# Minibinder design against a Mesorhizobium ABC-three component systems C-terminal domain-containing protein

The target is an ABC-three component systems C-terminal domain-containing protein from unclassified Mesorhizobium, possibly just one domain of it.

Target sequence: MSQVAVLIEKLNAQIQSGEQVDSFIDALQMFVDHREDEEIVGLEDKLAYVGRSDEIKSALKKKELFQKKLMALEPFSSAQKIFAIFLSRIHEVFEAHIMHNGQALDRTSVECVVEEKIINPTIAEIDASVGSDHLLITHTLIKGMIFWLADRCWVRWH

Starting minibinder: SPLSSWEQLFRKFFELENDGDSDSDEVIEKKIEVAEEALEDGSLGAVNLAYIIIKELEHKGVENPELKERLEKAKEKYKEVYRRYRQ

Computed backbone of the complex, before any changes:
Amino acid sequence: MSQVAVLIEKLNAQIQSGEQVDSFIDALQMFVDHREDEEIVGLEDKLAYVGRSDEIKSALKKKELFQKKLMALEPFSSAQKIFAIFLSRIHEVFEAHIMHNGQALDRTSVECVVEEKIINPTIAEIDASVGSDHLLITHTLIKGMIFWLADRCWVRWH
Amino acid sequence: SPLSSWEQLFRKFFELENDGDSDSDEVIEKKIEVAEEALEDGSLGAVNLAYIIIKELEHKGVENPELKERLEKAKEKYKEVYRRYRQ
């Protein structure tokens, strides 16, 4: 059983019992804080910089969707751990395959990496998990996580 | 393919959390070792894991003085790594 599957089971139990923890709100502290060492700051400017201005409205809506999910589930320690894993995986993929080059990949290449190395594996892991209804991670929500990280300067397309 | 190094550290920690004697000094020491290893790894996932471990052990309370000192050193290391990401 994957570690995410174990955490989903624990999350379900925490939700059913109403058990909440205040000490784990900080588990995402690294991601909540903006990085200050980037020349192009913020989601809208990053998308415009790589020729994705047509995507800005949709990206902002998806970012907001993730933010709402995070706020709803943040009081549960298992949810904080799940999001820490997912956000860390997204950063790792961007760092390894997208961000480091000084010259942006074309949009299709970026989306292939995102679909193959982030979205499809994440959905497959969740679909294999019992009781994932409370988490309900979708393609749209995973894109929301990416845009949320970009807005906080943890990922970029250039 | 296999888990990344920081995901392997997450697995180690979660296995220790499922141990029936999670309050023993032996288990607490192993959790601190995972946090220390995570801070040496320094990847974002590893640093997040180290923070999670440190906060959980602080909440639970570590009574053994040697382990308490070791945990405080890990917390100091975390602050150093955190500061690098903030810059």
């Amino acid at each position: 059983m994957s570690q995410v599957a174990v955490l989903i089971e624990k999350l379900n139990a925490q939700i059913q019992s109403g058990e909440q923890v205040d000490s784990f709100i900080d588990a995402l502290q690294m991601f909540v804080d903006h990085r200050e060492d980037e020349e192009i700051v913020g989601l809208e400017d990053k998308l415009a910089y790589v020729g994705r201005s047509d995507e800005i409205k949709s990206a902002l809506k998806k970012k907001e969707l993730f933010q709402k999910k995070l706020m709803a589930l943040e009081p549960f320690s298992s949810a904080q751990k799940i999001f820490a894993i997912f956000l860390s995986r997204i950063h790792e993929v961007f760092e390894a395959h997208i961000m480091h080059n000084g010259q942006a990949l074309d949009r299709t290449s970026v989306e292939c990496v995102v679909e193959e190395k982030i979205i499809n594996p994440t959905i497959a892991e969740i679909d294999a998990s019992v009781g994932s209804d409370h988490l309900l991670i979708t393609h749209t929500l995973i894109k929301g996580m990416i845009f949320w990280l970009a807005d906080r300067c943890w990922v970029r397309w250039h | 393919s296999p888990l990344s190094s920081w995901e392997q550290l997450f697995r180690k920690f979660f296995e220790l959390e499922n141990d029936g004697d999670s309050d023993s000094d032996e288990v607490i020491e192993k959790k601190i070792e995972v946090a220390e290893e995570a801070l040496e790894d320094g990847s974002l996932g590893a640093v997040n894991l180290a923070y999670i471990i440190i906060k959980e052990l602080e909440h639970k309370g570590v009574e053994n003085p040697e382990l308490k000192e070791r945990l405080e050193k890990a917390k100091e290391k975390y602050k150093e790594v955190y500061r690098r990401y903030r810059q």

All structures, and every gain, loss or lack of effect described here, are computed rather than measured.

## Binder helices 1 and 3 around the target's Ile85, Lys81 and Lys10

The F10D mutant is predicted to bind far worse than the starting design. Phe10, in binder helix 1, rests against the target's Ile85, whereas with aspartate the binder cannot be placed reliably. A short, charged side chain is probably a poor partner for this hydrophobic surface.

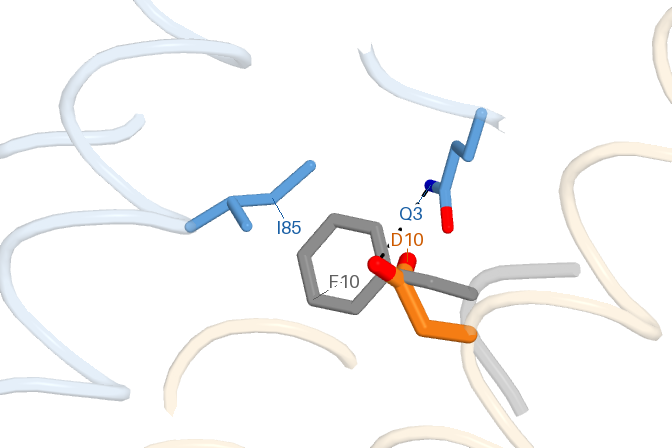
F10D beside the target's Gln3 and Ile85, with the old side chain in gray, the new one in orange and target residues in blue. The close-ups each come from a single predicted structure, whose polar contacts are dashed; the text goes by what most predictions agree on, which may be fewer bonds.

With E56Q, predicted affinity is lower than at the start. Glu56 in binder helix 3 forms a salt bridge with the target's Lys81. Glutamine makes no lasting contact, and binder Asn48 also loses its packing on the target's Phe31. Since glutamine is similar in size but neutral, the missing charge is the likely cause.

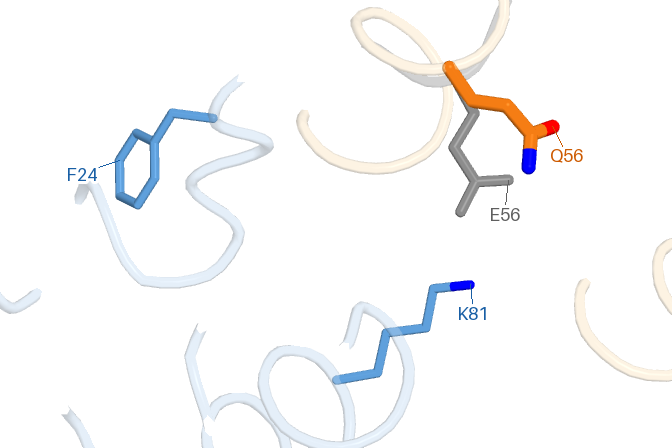
E56Q with the target's Phe24 and Lys81.

E17P is disfavored by the calculation relative to the starting design. Glu17 in binder helix 1 also pairs with the target's Lys81, while proline has no stable partner. Binder Glu56 loses its own bridge to that lysine, and binder Glu7 stops packing on the target's Arg89. Beyond removing a charge, proline may distort the helix, which could explain these wider losses.

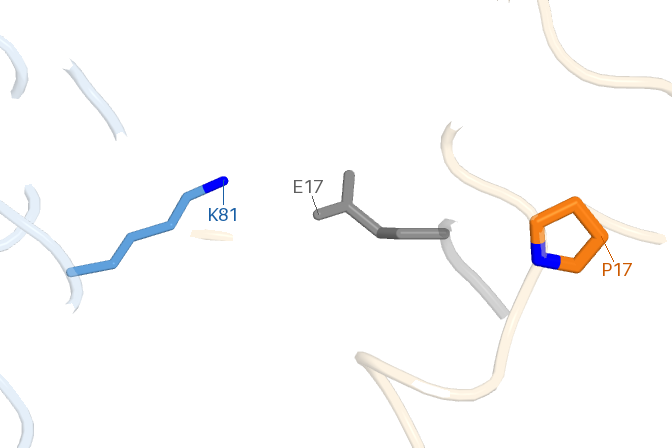
E17P with the target's Lys81.

The E56I mutant comes out far behind the starting design in the prediction. Isoleucine cannot reproduce the salt bridge to the target's Lys81, and no reliable binding arrangement emerges. It may fare worse than glutamine because it gives up polarity as well as charge.

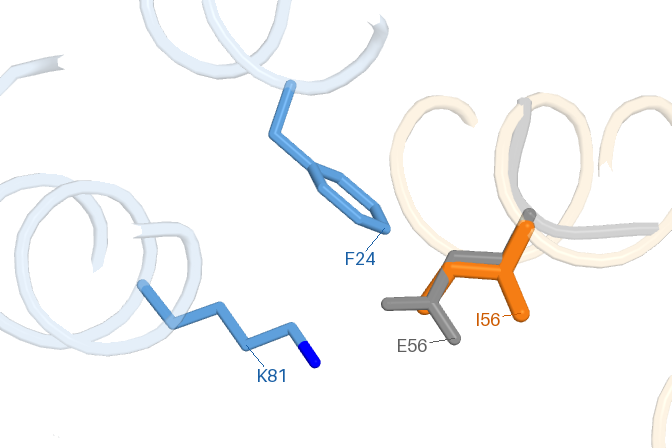
E56I laid onto the earlier design's pose, with the target's Phe24 and Lys81.

For N18I, predicted affinity is lower than for the starting design. Asn18 in binder helix 1 hydrogen-bonds to the target's Lys10, whereas isoleucine only grazes the target's Val6. Binder Arg11 also loses its packing on the target's Gln3. So faint a hydrophobic contact apparently does not repay the lost hydrogen bond.

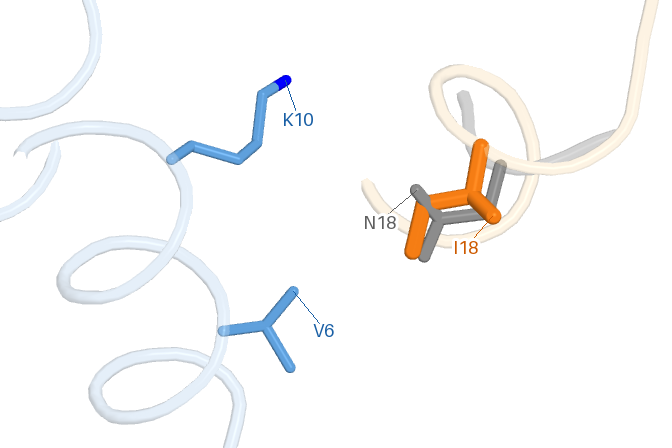
N18I with the target's Val6 and Lys10.

## Binder position 7, opposite the target's Arg89

E7W is computed to be highly unfavorable against the starting design. Glu7 in binder helix 1 packs on the target's Arg89 and forms a salt bridge with it, though it also lies near the like-charged target residue Glu92. With tryptophan, the complex has no dependable model. Either the added bulk or the lost charge could be responsible.

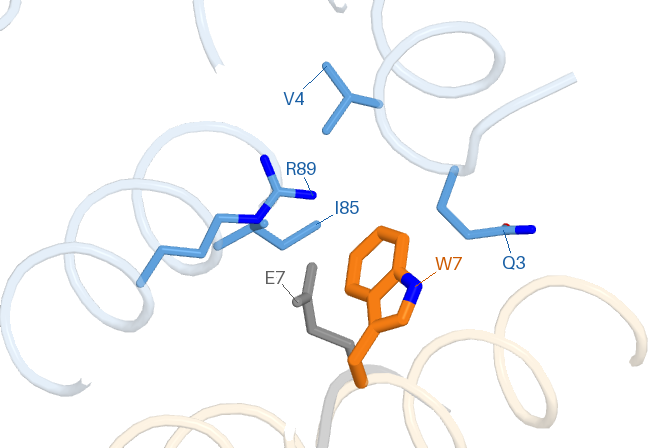
E7W laid onto the earlier design's pose, with the target's Gln3, Val4, Ile85 and Arg89.

The E7L mutant is predicted to bind much worse than the starting design. Leucine is closer to glutamate in size but cannot pair with the target's Arg89, and the binder's placement is again uncertain.

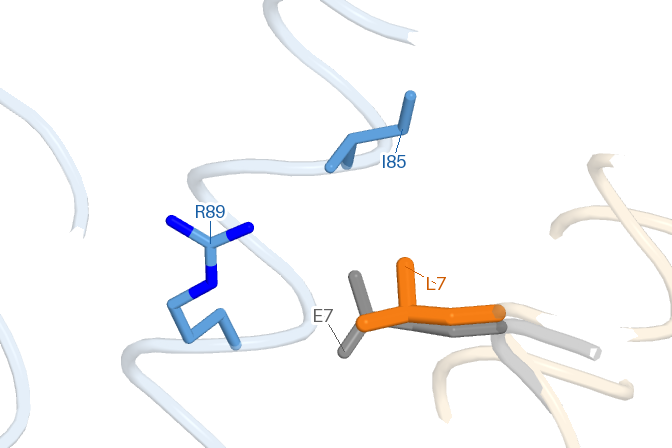
E7L with the target's Ile85 and Arg89.

E7A falls far behind the starting design in the prediction. Alanine suits helices and is unlikely to crowd anything, yet it too yields no trustworthy pose. Large, medium and small replacements all fare badly, suggesting that the bridge to the target's Arg89 outweighs any repulsion from its Glu92. The starting design is still the best design so far.

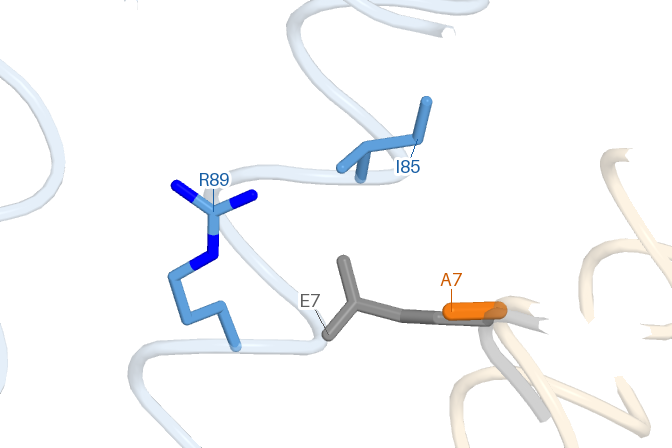
E7A with the target's Ile85 and Arg89.

## The target's Met30 patch and the partners of binder helix 1

L44V is favored by the calculation over the starting design. Leu44 in binder helix 3 sits against the target's Met30, Phe31, His91 and Trp154. Valine keeps all these partners, and binder Asn48 now reaches Met30 too. The shorter hydrophobic side chain may let the helix settle more snugly on this patch. This mutant becomes the best design so far.

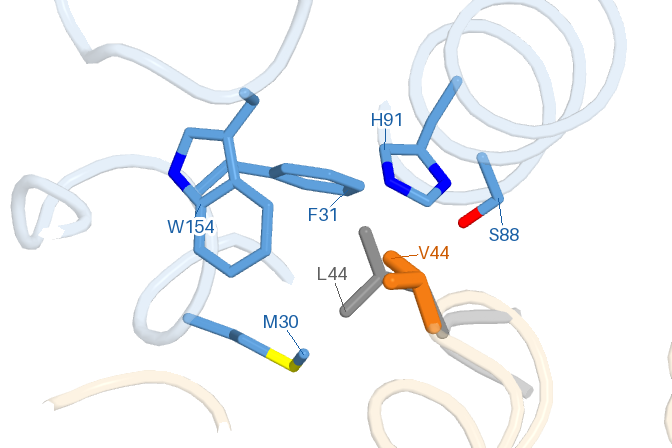
L44V with the target's Met30, Phe31, Ser88, His91 and Trp154.

Adding Y82G gives a lower predicted affinity than L44V alone. Tyr82 in binder helix 4 packs on the target's Met30 and Asp33 and hydrogen-bonds to Asp33, while glycine holds none of these contacts. Binder Glu56 gains packing on the target's Ile25, but binder Glu7 loses its packing on Arg89 and a backbone hydrogen bond to Gln3. Tyrosine's ring and hydroxyl seem well matched to this mixed surface, and glycine may also loosen the helix.

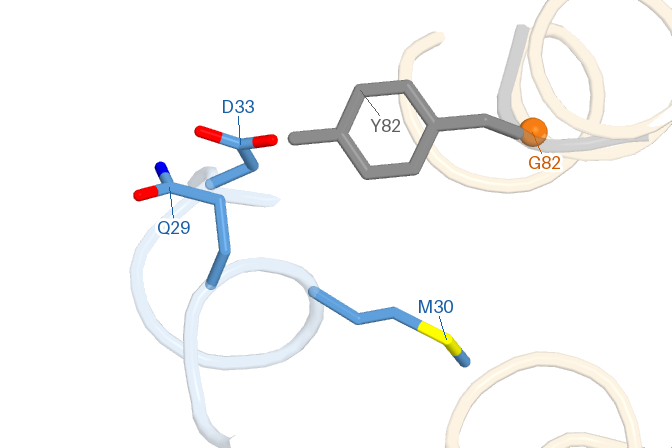
Y82G with the target's Gln29, Met30 and Asp33.

E7M is strongly disfavored by the calculation compared with the L44V design. Methionine packs on the target's Ile85, but gives up glutamate's salt bridge and packing with Arg89 and the backbone hydrogen bond to Gln3. As with the other replacements here, the lost charge pairing is the likeliest explanation.

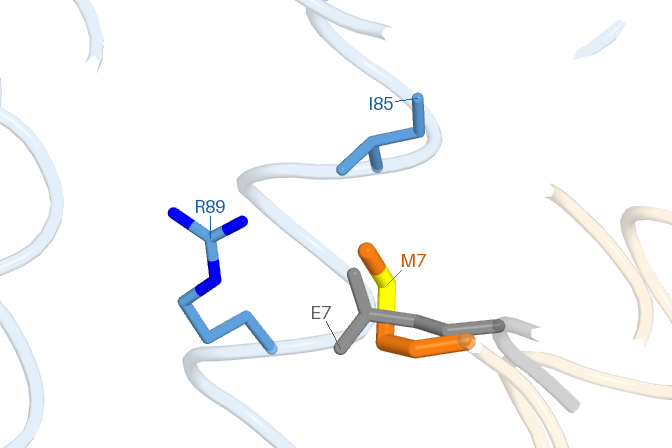
E7M with the target's Ile85 and Arg89.

The N48V mutant is predicted to bind better than the L44V design. Asn48 in binder helix 3 lies against the target's Met30 and Phe31 and hydrogen-bonds to its Ser88. Valine keeps the packing without the hydrogen bond. Elsewhere, binder Glu7 loses its Gln3 hydrogen bond and Arg89 packing, and binder Ile52 parts from the target's Lys81. A nonpolar side chain presumably suits the methionine and phenylalanine well enough to outweigh these losses. The best design so far is now L44V+N48V.

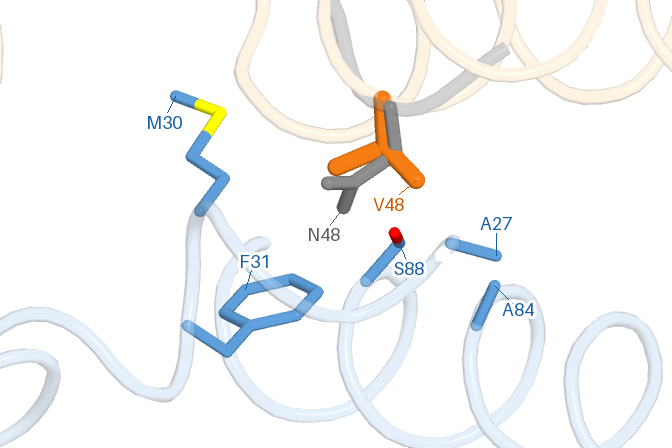
N48V with the target's Ala27, Met30, Phe31, Ala84 and Ser88.

With E17R, predicted affinity is far lower than for L44V+N48V. The salt bridge to the target's Lys81 disappears, the arginine merely brushes the target's Met1, and the binder shifts position. Binder Phe14 comes away from the target's Gln3, Leu7 and Lys81, although binder Ile52 regains Lys81. Both replacements of Glu17 remove the acid, and this one probably adds repulsion from the lysine.

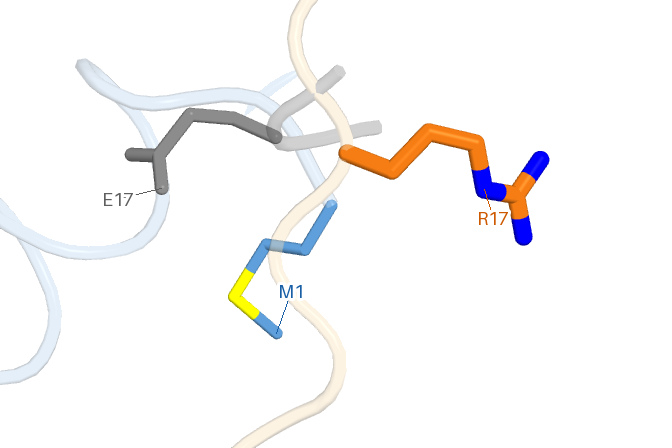
E17R with the target's Met1, showing the old binder laid onto the new pose.

## The target's Asp26 loop and N-terminal helix, and the binder's periphery

Y51N comes out ahead of L44V+N48V in the prediction. Tyr51 in binder helix 3 packs on the target's Ala27, whereas asparagine hydrogen-bonds to the backbone of Asp26 and Ala27. These target residues lie in a loop, where backbone groups are often free to bond, so a compact amide plausibly fits better than a large ring. L44V+N48V+Y51N becomes the best design so far.

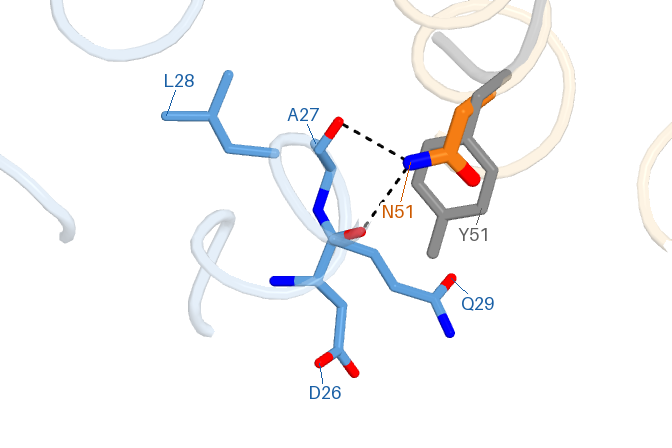
Y51N with the target's Asp26, Ala27, Leu28 and Gln29.

The E37K mutant is predicted to bind about as well as the best design so far. Neither glutamate nor lysine at this position in binder helix 2 keeps in contact with the target, which is probably why the charge reversal matters so little. Glu37 is retained.

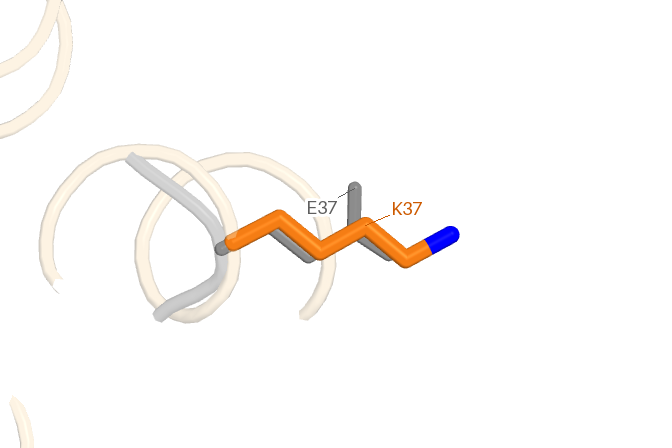
E37K, with no target residue close enough to be drawn.

F14L is computed to be favorable relative to the best design so far. Phe14 in binder helix 1 touches the target's Gln3, Leu7, Lys81 and Ile85, while leucine keeps only Gln3 and Leu7. However, binder Phe10 now packs on the target's Lys81 and Ala84, and binder His59 reaches the target's Asp22. The smaller side chain may leave room for the neighboring Phe10 ring to sit closer. The replacement joins the best design so far, giving F14L+L44V+N48V+Y51N.

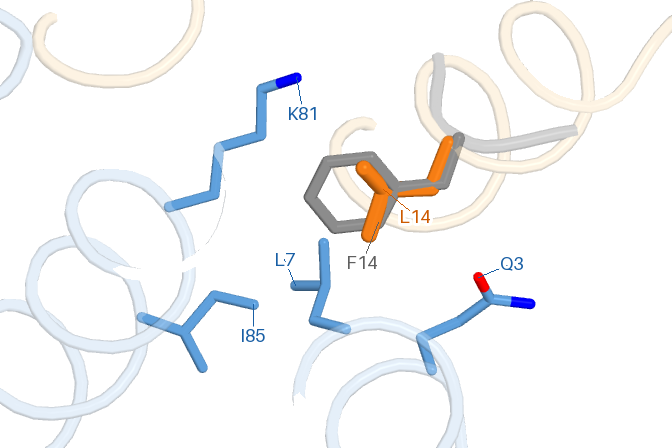
F14L with the target's Gln3, Leu7, Lys81 and Ile85.

R11Q leaves predicted affinity essentially level with the best design so far. Arg11 in binder helix 1 only skims the target's Gln3, and glutamine packs against it more fully. Meanwhile, binder Trp6 loses the target's Ile85, and binder Phe10 loses its Lys81. The gain and losses may cancel, and the replacement is not kept.

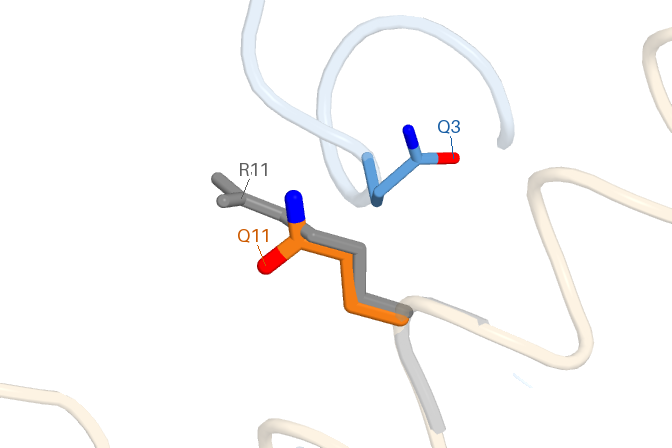
R11Q with the target's Gln3.

The calculation shows no real preference between G20P and the best design so far. Position 20 lies in a binder loop, where neither glycine nor proline has a steady hold on the target. Binder His59 loses its contact with the target's Asp22, apparently at little cost. Gly20 stays.

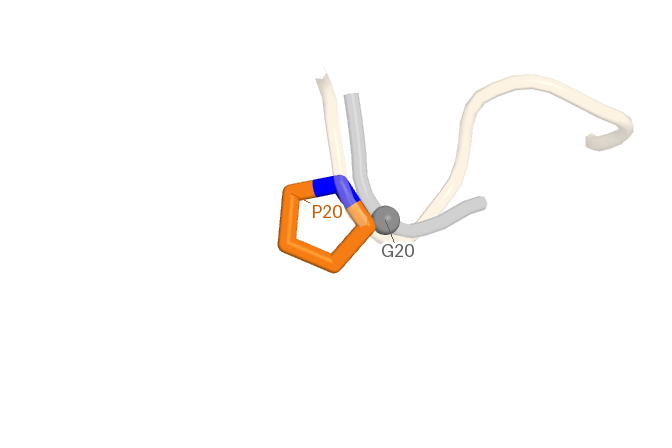
G20P, with no target residue near enough to be shown.

## The resulting interface

The best design overall is F14L+L44V+N48V+Y51N. It is predicted to bind far better than the starting design, and its interface is modelled with confidence.

Final sequence: SPLSSWEQLFRKFLELENDGDSDSDEVIEKKIEVAEEALEDGSVGAVVLANIIIKELEHKGVENPELKERLEKAKEKYKEVYRRYRQ

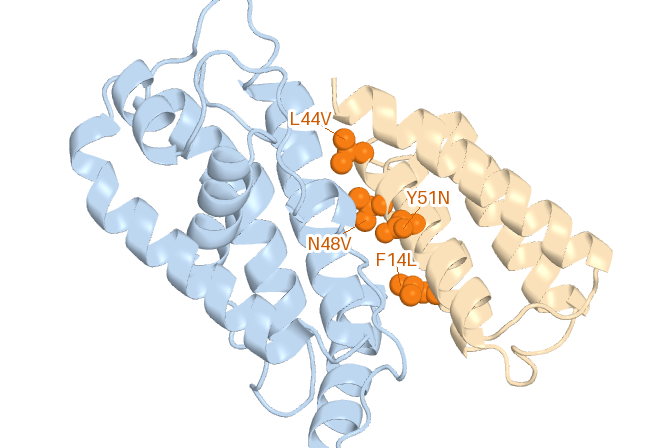
The final complex, with the target in pale blue, the binder in pale orange and the side chains that differ from the start as orange spheres.

## What this target wants from a binder

The predictions favor acidic side chains opposite the target's basic ones: binder Glu7 against Arg89, and binder Glu17 and Glu56 against Lys81. Every replacement tried at these positions lowers predicted affinity.

At the hydrophobic contacts, the predictions favor nonpolar side chains of suitable size. Valines at binder positions 44 and 48 suit the patch around the target's Met30 and Phe31. Leucine at binder position 14 suits the target's Leu7, alongside binder Phe10 on the target's Ala84 and Ile85. Binder Trp6, Val47, Ile52 and Tyr85 also contribute packing in the model, though none is tested by replacement.

Where the target offers polar groups, the predictions favor hydrogen-bonding partners: binder Asn18 for Lys10, binder Asn51 for the backbone at Asp26, and binder Tyr82 for Asp33, with its ring on Met30. The replacements tried at binder positions 11, 20 and 37 make little computed difference.

The changes to avoid, according to the predictions, are removing or reversing the salt-bridging charges, putting an acid against the target's Ile85, introducing proline at binder position 17, exchanging binder Asn18 for a hydrophobic residue, and stripping the side chain from binder Tyr82.